Biochemist: The target is a DUF3800 domain-containing protein from an Armatimonadota bacterium: MDNHPNKFVIYIDESGDLGFAPGSSRFFVIVCLVSRCTENYLIKRCVRKFKKKRNLSADVELKASNTRLAHRNEFCRSLSRLPCSVHYIVVDKSNVEPKLRQDTNILYNYMAGLLLAPVMAEMDNAVINLDSRTVKVASGNSLSEYLRIKLWYEMNSLVSVEFAYLDSRDCLGIQAADMISNAVFRYYENKDSSGIKLLRKLLNGEKKLFFGGSTNKKRHPASG

The starting minibinder is: SEEERRNLQEFVDFHAFILRKIKAVGFDTTREEKILAEIARLLARPNPDFARIKRKIKGLQKGIKALFELIEEELGLSWLFFRN

Structural biologist: All structures and binding effects here are computed predictions, not measurements.

Biochemist: The first mutant has leucine in place of Phe14 and glycine in place of Phe81. Phe14 rests against the target's Glu145, Arg148, Ile149 and Trp152, and Phe81 against Ile149. Is that enhancing, neutral or detrimental?

Structural biologist: Detrimental to predicted affinity. No reliable bound arrangement emerges. Removing two rings probably costs nonpolar contact, though their shares can't be separated.

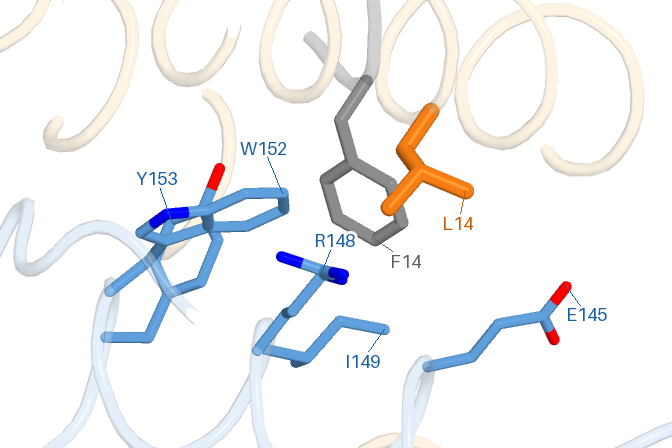
Leucine in place of Phe14 near target Ile149 and Trp152, with the old side chain gray, the new orange and target residues blue. In every panel, a dashed line is a polar contact in that particular model; the text goes by what most predictions agree on, which may be fewer bonds.

Biochemist: Next, leucine in place of Phe68, which contacts target Ile149 and Tyr153, and lysine in place of Phe82, which grazes Asn109 and Ser142. Does binding suffer?

Structural biologist: No, predicted binding is stable. The binder repositions, Leu68 keeps only Tyr153, and Lys82 finds no lasting partner. The binder's Lys65 now meets Tyr153, perhaps compensating.

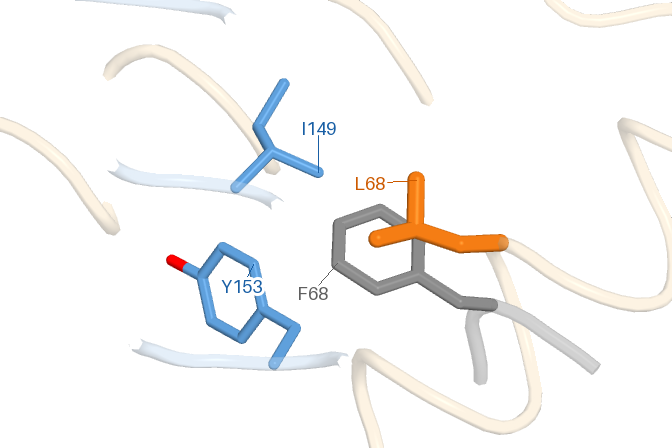
Leucine in place of Phe68, with target Ile149 and Tyr153.

Biochemist: Would glutamine in place of Glu3, asparagine in place of Phe14 and serine in place of Phe82 strengthen the grip? Glu3 forms a salt bridge with target Lys7; both rings sit as before.

Structural biologist: No, the modelled grip weakens greatly, with no dependable placement. Small, polar asparagine seems a poor cover for target Ile149 and Trp152, but the lost charge pair may matter too.

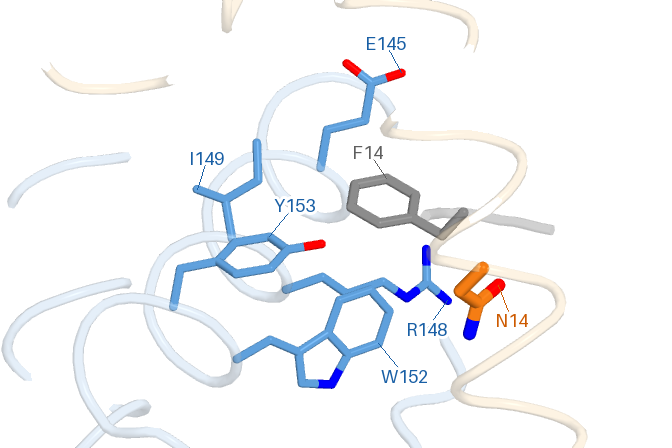
Asparagine in place of Phe14, with target Glu145, Arg148, Ile149 and Trp152.

Biochemist: Take tyrosine in place of Phe11 and glutamine in place of Ile18, both in the first helix. Phe11 contacts target Trp152 and Leu158; Ile18 contacts Ile149 and Tyr153. Does binding improve?

Structural biologist: Yes, predicted binding improves, making this the best design so far. Both keep those contacts and add hydrogen bonds: Tyr11 to the target backbone at Leu158, Val159 and Ser160, and Gln18 to Glu145. Adding polar bonds without sacrificing packing may outweigh the loss of Glu3's salt bridge.

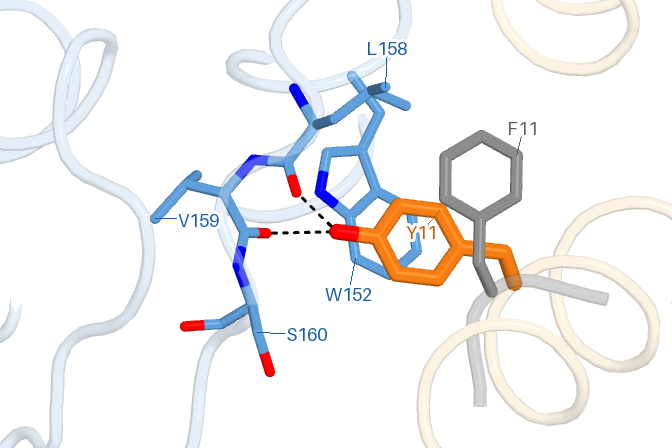
Tyrosine in place of Phe11, with target Trp152, Leu158, Val159 and Ser160.

Biochemist: From there, how does binding shift with phenylalanine in place of Tyr11, lysine in place of Phe14 and proline in place of Phe68? Tyr11 makes those backbone bonds, and both phenylalanines contact target Ile149 and Tyr153.

Structural biologist: Sharply downward in the prediction, leaving no trustworthy complex. Lysine brings positive charge near target Arg148, proline may distort the binder's third helix, and the hydroxyl at 11 is gone. Any could contribute.

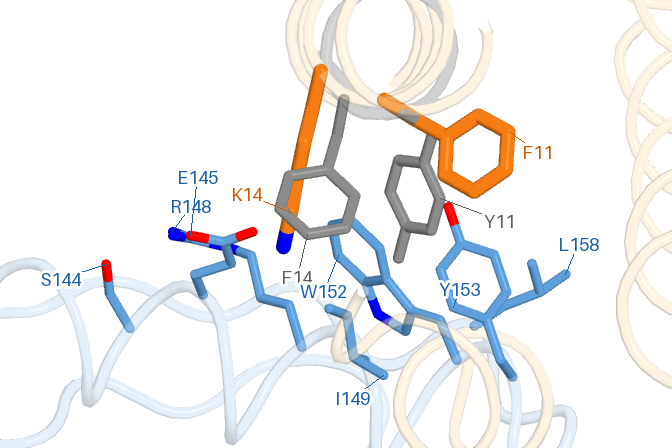
Lysine in place of Phe14 and phenylalanine in place of Tyr11, overlaid on the earlier pose near target Arg148, Trp152 and Leu158.

Biochemist: Classify serine in place of His15, proline in place of Leu80 and leucine in place of Phe81. His15 touches and hydrogen-bonds to target Tyr153. In the binder's tail, Leu80 skims Ile106 and Tyr146, and Phe81 now only brushes Ile106.

Structural biologist: Strongly enhancing, as computed, so all three carry forward. Ser15 keeps the hydrogen bond, Pro80 lies against target Tyr146, and Leu81 nestles among Ile106, Asn109, Tyr110 and Tyr146. Seating the tail on this largely nonpolar patch may explain the gain. Tyr11 loses its backbone bonds, while Glu3 regains its salt bridge.

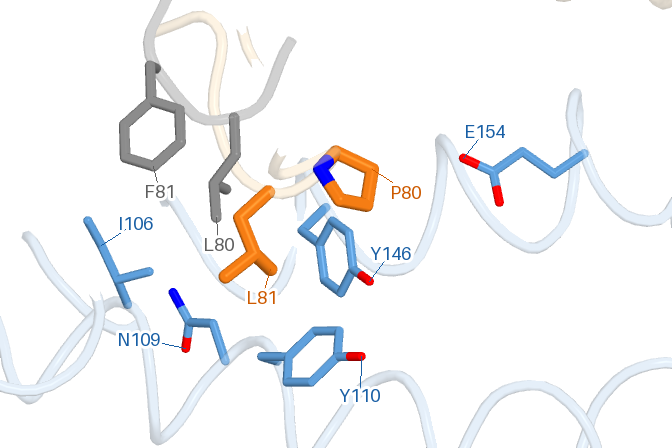
Leucine in place of Phe81 and proline in place of Leu80, with the old binder overlaid on the new pose near target Ile106, Tyr110 and Tyr146.

Biochemist: Do aspartate in place of Gln18 and serine in place of Asn84 damage binding? Gln18 bonds to target Glu145 and touches Ile149; Asn84 grazes Ser142.

Structural biologist: They do; predicted binding suffers badly. Asp18 puts negative charge beside target Glu145, probably trading a hydrogen bond for repulsion. Ser84 reaches Ile106, but the binder's Leu81 loses Tyr110 and Tyr146.

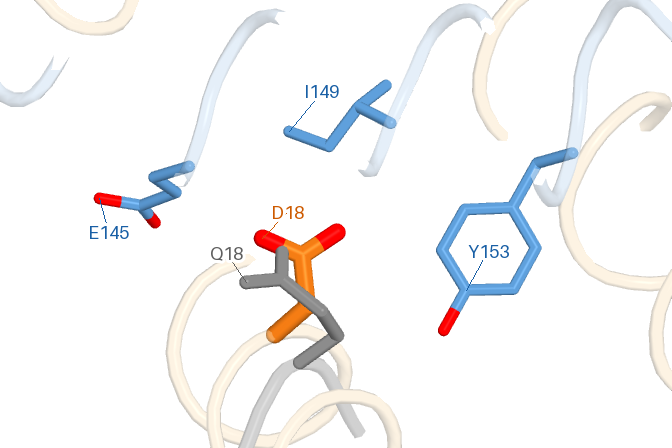
Aspartate in place of Gln18, with target Glu145, Ile149 and Tyr153.

Biochemist: Would methionine in place of Phe14, arginine in place of Lys21 and isoleucine in place of Phe82 tighten the hold? Phe14 spans five target residues, Lys21 pairs with Glu145, and Phe82 skims Ile106.

Structural biologist: No, the predicted hold loosens. Arg21 preserves the salt bridge and Ile82 has no stable contact. Met14 loses target Arg148 and Ile149, suggesting that a flexible chain covers this surface less well than a ring.

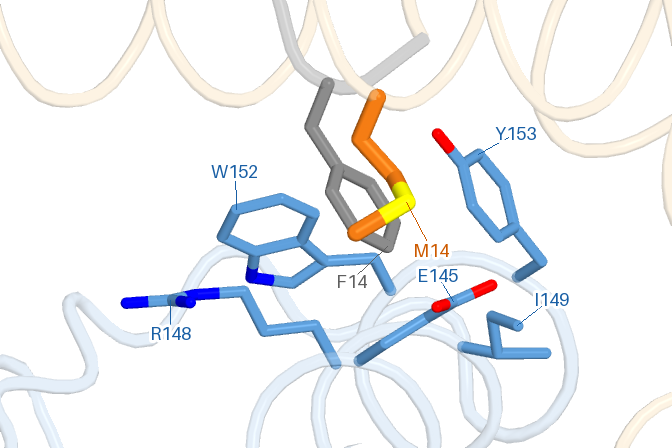
Methionine in place of Phe14, with target Arg148, Ile149 and Trp152.

Biochemist: Against the best design so far, do histidine in place of Phe14 and threonine in place of Asn84 improve binding? The old residues sit as before.

Structural biologist: No, computed binding declines steeply. His14 hydrogen-bonds to target Glu145 and Tyr153 but leaves Ile149, Thr84 has no regular partner, and the binder's Lys21 loses its salt bridge. A smaller, polar ring may be inadequate here.

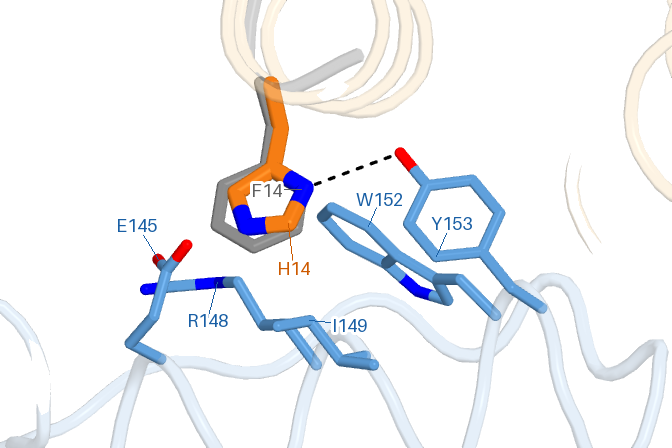
Histidine in place of Phe14, with target Glu145, Ile149 and Tyr153.

Biochemist: How does binding move with leucine in place of Tyr11 and tyrosine in place of Phe14? Both old rings contact target Trp152 and Tyr153, with Tyr11 also on Leu158.

Structural biologist: It hardly moves in the model. Leu11 keeps target Trp152 and Leu158. Tyr14 retains Arg148, Ile149, Trp152 and Tyr153, so a six-membered ring appears to fit, though the binder's Gln18 loses its bond to Glu145.

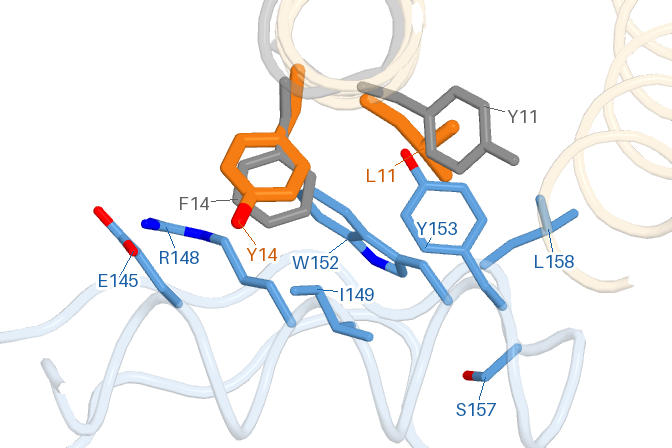
Tyrosine in place of Phe14 and leucine in place of Tyr11, with target Ile149, Trp152, Tyr153 and Leu158.

Biochemist: Consider proline in place of Leu77 and glycine in place of Ser78. Neither old loop residue holds the target steadily. Enhancing, neutral or detrimental?

Structural biologist: Predicted to be enhancing, and this becomes the best design so far. Pro77 merely brushes target Lys218 and Gly78 stays free. The pair may instead redirect the tail: binder Phe82 gains Lys99 and Arg83 pairs with Glu145, although Pro80 leaves Tyr146.

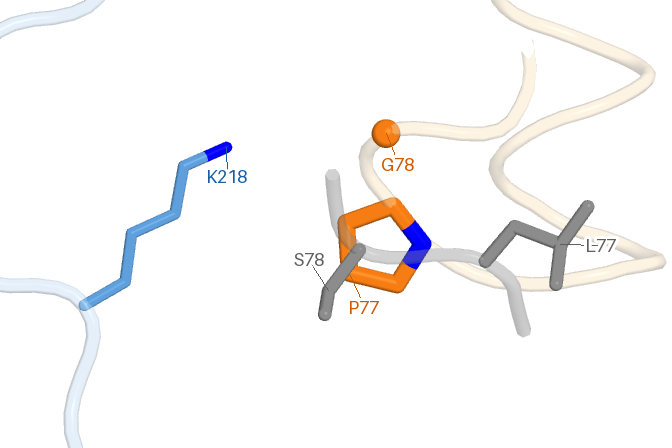
Proline in place of Leu77 and glycine in place of Ser78, with the old binder overlaid on the new pose near target Lys218.

Biochemist: Is binding harmed by isoleucine in place of Glu10, now just grazing target Trp152, and tyrosine in place of Phe82, which contacts Lys99, Leu100 and Ile106?

Structural biologist: No, it is expected to hold steady. Ile10 remains marginal, and Tyr82 keeps target Lys99 and Ile106, so either ring seems to serve.

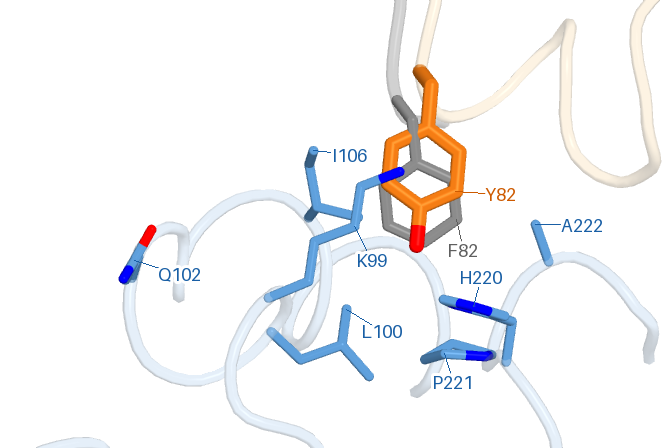
Tyrosine in place of Phe82, with target Lys99, Leu100 and Ile106.

Biochemist: In the third helix, would glutamate in place of Gln61 and isoleucine in place of Lys65 strengthen the grip? Gln61 bonds to the target backbone at Trp152 and Ser157 and touches Asn156; Lys65 lies along Tyr153 and Glu154.

Structural biologist: No, the predicted grip is much weaker. Ile65 keeps both neighbors, but Glu61 only touches target Tyr153. Glutamate cannot donate hydrogen bonds to backbone carbonyls, and losing positive charge near Glu154 may also hurt.

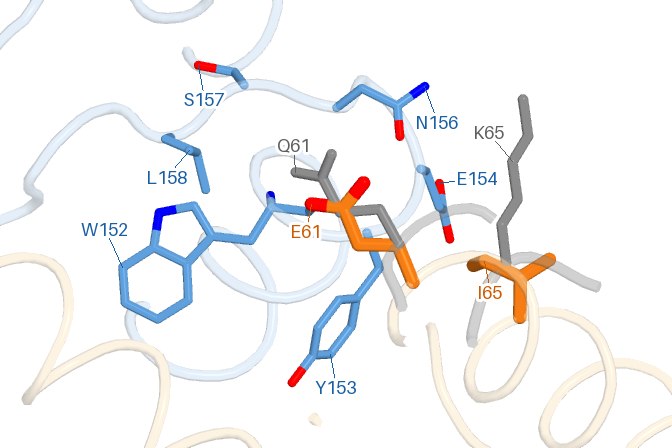
Glutamate in place of Gln61 and isoleucine in place of Lys65, with target Trp152, Tyr153, Glu154 and Ser157.

Biochemist: Do leucine in place of Tyr11 and arginine in place of Leu81 improve on the best design so far? Tyr11 contacts target Trp152, Tyr153 and Leu158; Leu81 occupies the patch around Ile106.

Structural biologist: No, modelled binding is on a par. Leu11 keeps only target Trp152, and Arg81 only Tyr146. The contacts don't explain why these losses cost so little.

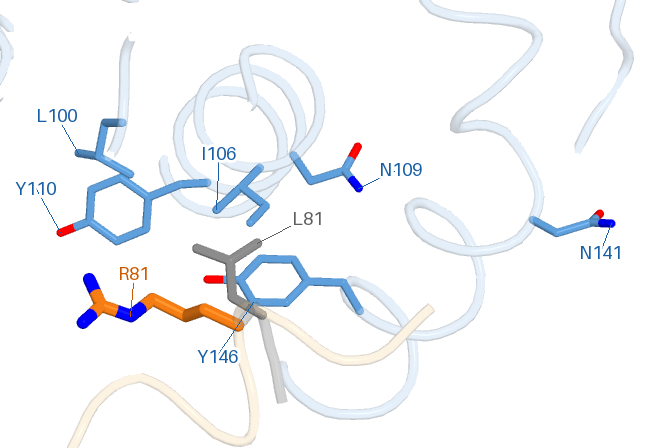
Arginine in place of Leu81, with target Ile106, Asn109, Tyr110 and Tyr146.

Biochemist: Which way does binding shift with isoleucine in place of Gln61 and glutamate in place of Lys65? Gln61 still bonds to the target backbone, and Lys65 flanks Glu154.

Structural biologist: Downward, by prediction. Ile61 touches target Tyr153 and Asn156 without hydrogen bonding. Glu65 keeps Tyr153 but loses Glu154, plausibly through charge repulsion.

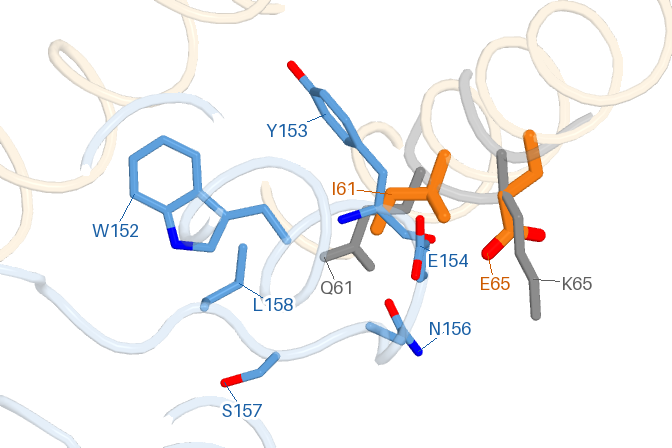
Isoleucine in place of Gln61 and glutamate in place of Lys65, with target Tyr153, Glu154 and Asn156.

Biochemist: How would you class glutamine in place of Lys21, which pairs with target Glu145, and methionine in place of Gln61, with its backbone bonds?

Structural biologist: Neutral for predicted affinity. Gln21 disengages, while Met61 fits against target Trp152, Asn156 and Leu158. Packing can apparently substitute for those bonds, so the earlier declines may owe something to replacing the binder's Lys65.

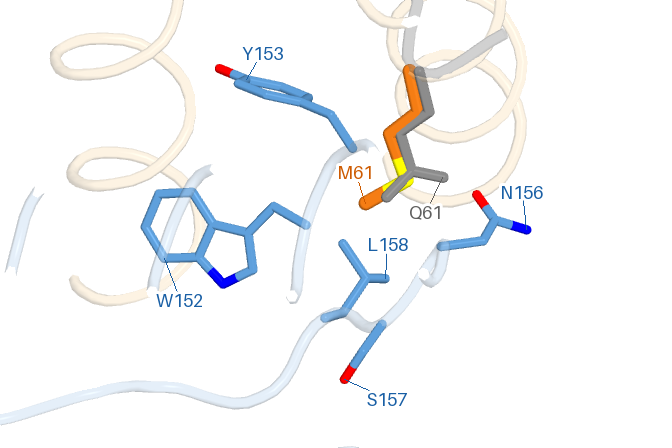
Methionine in place of Gln61, with target Trp152, Asn156 and Leu158.

Biochemist: Assess whether glutamate in place of Ala66, leucine in place of Phe68 and tyrosine in place of Trp79 damage binding. Only Phe68 has steady contacts, with target Ile149 and Tyr153.

Structural biologist: They do; computed binding suffers. Glu66 and Tyr79 remain unengaged, and Leu68 keeps only Tyr153. The binder shifts, and its Pro80 and Leu81 lose contacts. Leucine at 68 was tolerated earlier, so the cause is uncertain.

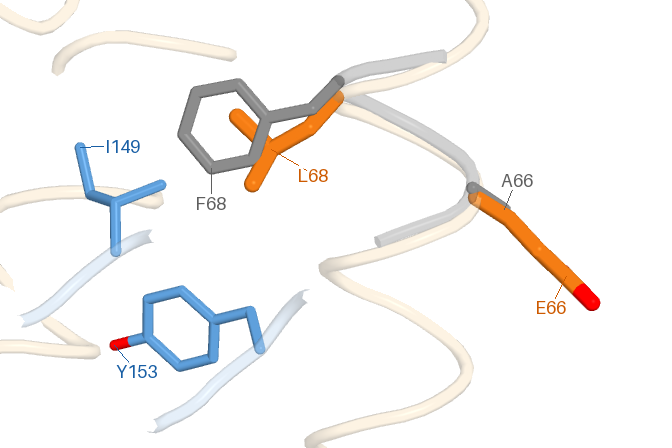
Leucine in place of Phe68 and glutamate in place of Ala66, with target Ile149 and Tyr153.

Biochemist: Would lysine in place of Tyr11, methionine in place of Gln61 and valine in place of Phe68 strengthen binding? The old residues contact the target around Trp152 and Tyr153, as before.

Structural biologist: No, predicted binding stays roughly level. The binder resettles and Val68 loses contact. Lys11 and Met61 both lie against target Trp152 and Leu158, and Lys11 bonds to Leu158's backbone, perhaps offsetting the lost rings.

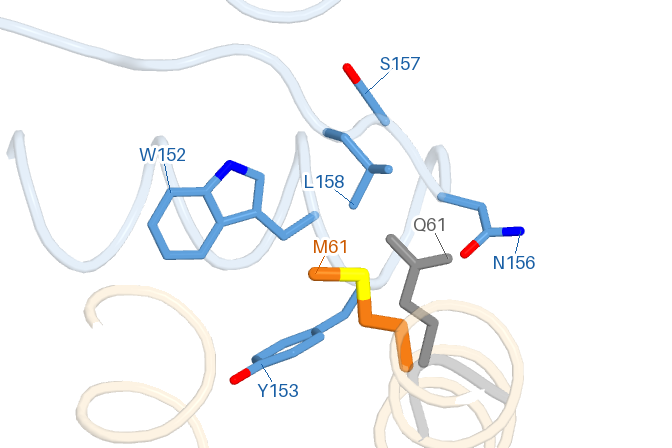
Methionine in place of Gln61, with target Trp152, Tyr153 and Leu158.

Biochemist: Which design is best overall?

Structural biologist: The one carrying Tyr11, Ser15, Gln18, Pro77, Gly78, Pro80 and Leu81, predicted to bind far better than the start: SEEERRNLQEYVDFSAFQLRKIKAVGFDTTREEKILAEIARLLARPNPDFARIKRKIKGLQKGIKALFELIEEELGPGWPLFRN

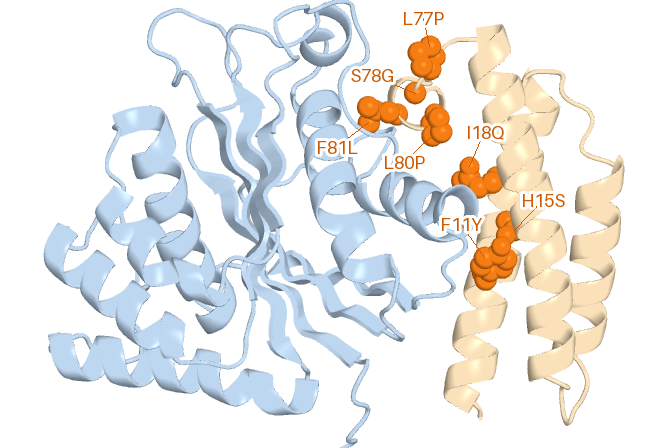
The final complex, with the target pale blue, the binder pale orange and side chains differing from the start as orange spheres.

Biochemist: What does this target want from a binder?

Structural biologist: The predictions favor covering the target helix bearing Ile149, Trp152 and Tyr153, plus nearby Leu158. Binder position 14 appears central and prefers phenylalanine or tyrosine, while 11 and 68 are more forgiving. Serine at 15 and glutamine at 18 supply hydrogen bonds to target Tyr153 and Glu145. Glutamine or methionine suits 61, with lysine at 65 beside target Glu154. In the tail, they favor Pro77, Gly78 and Pro80, with Leu81 and an aromatic residue at 82 meeting the patch around target Ile106, although arginine is tolerated at 81.

They disfavor smaller or nonaromatic side chains at 14, acidic ones at 18, 61 and 65, and probably proline within the third helix. Every mutant combines replacements, so each single-position preference remains an inference.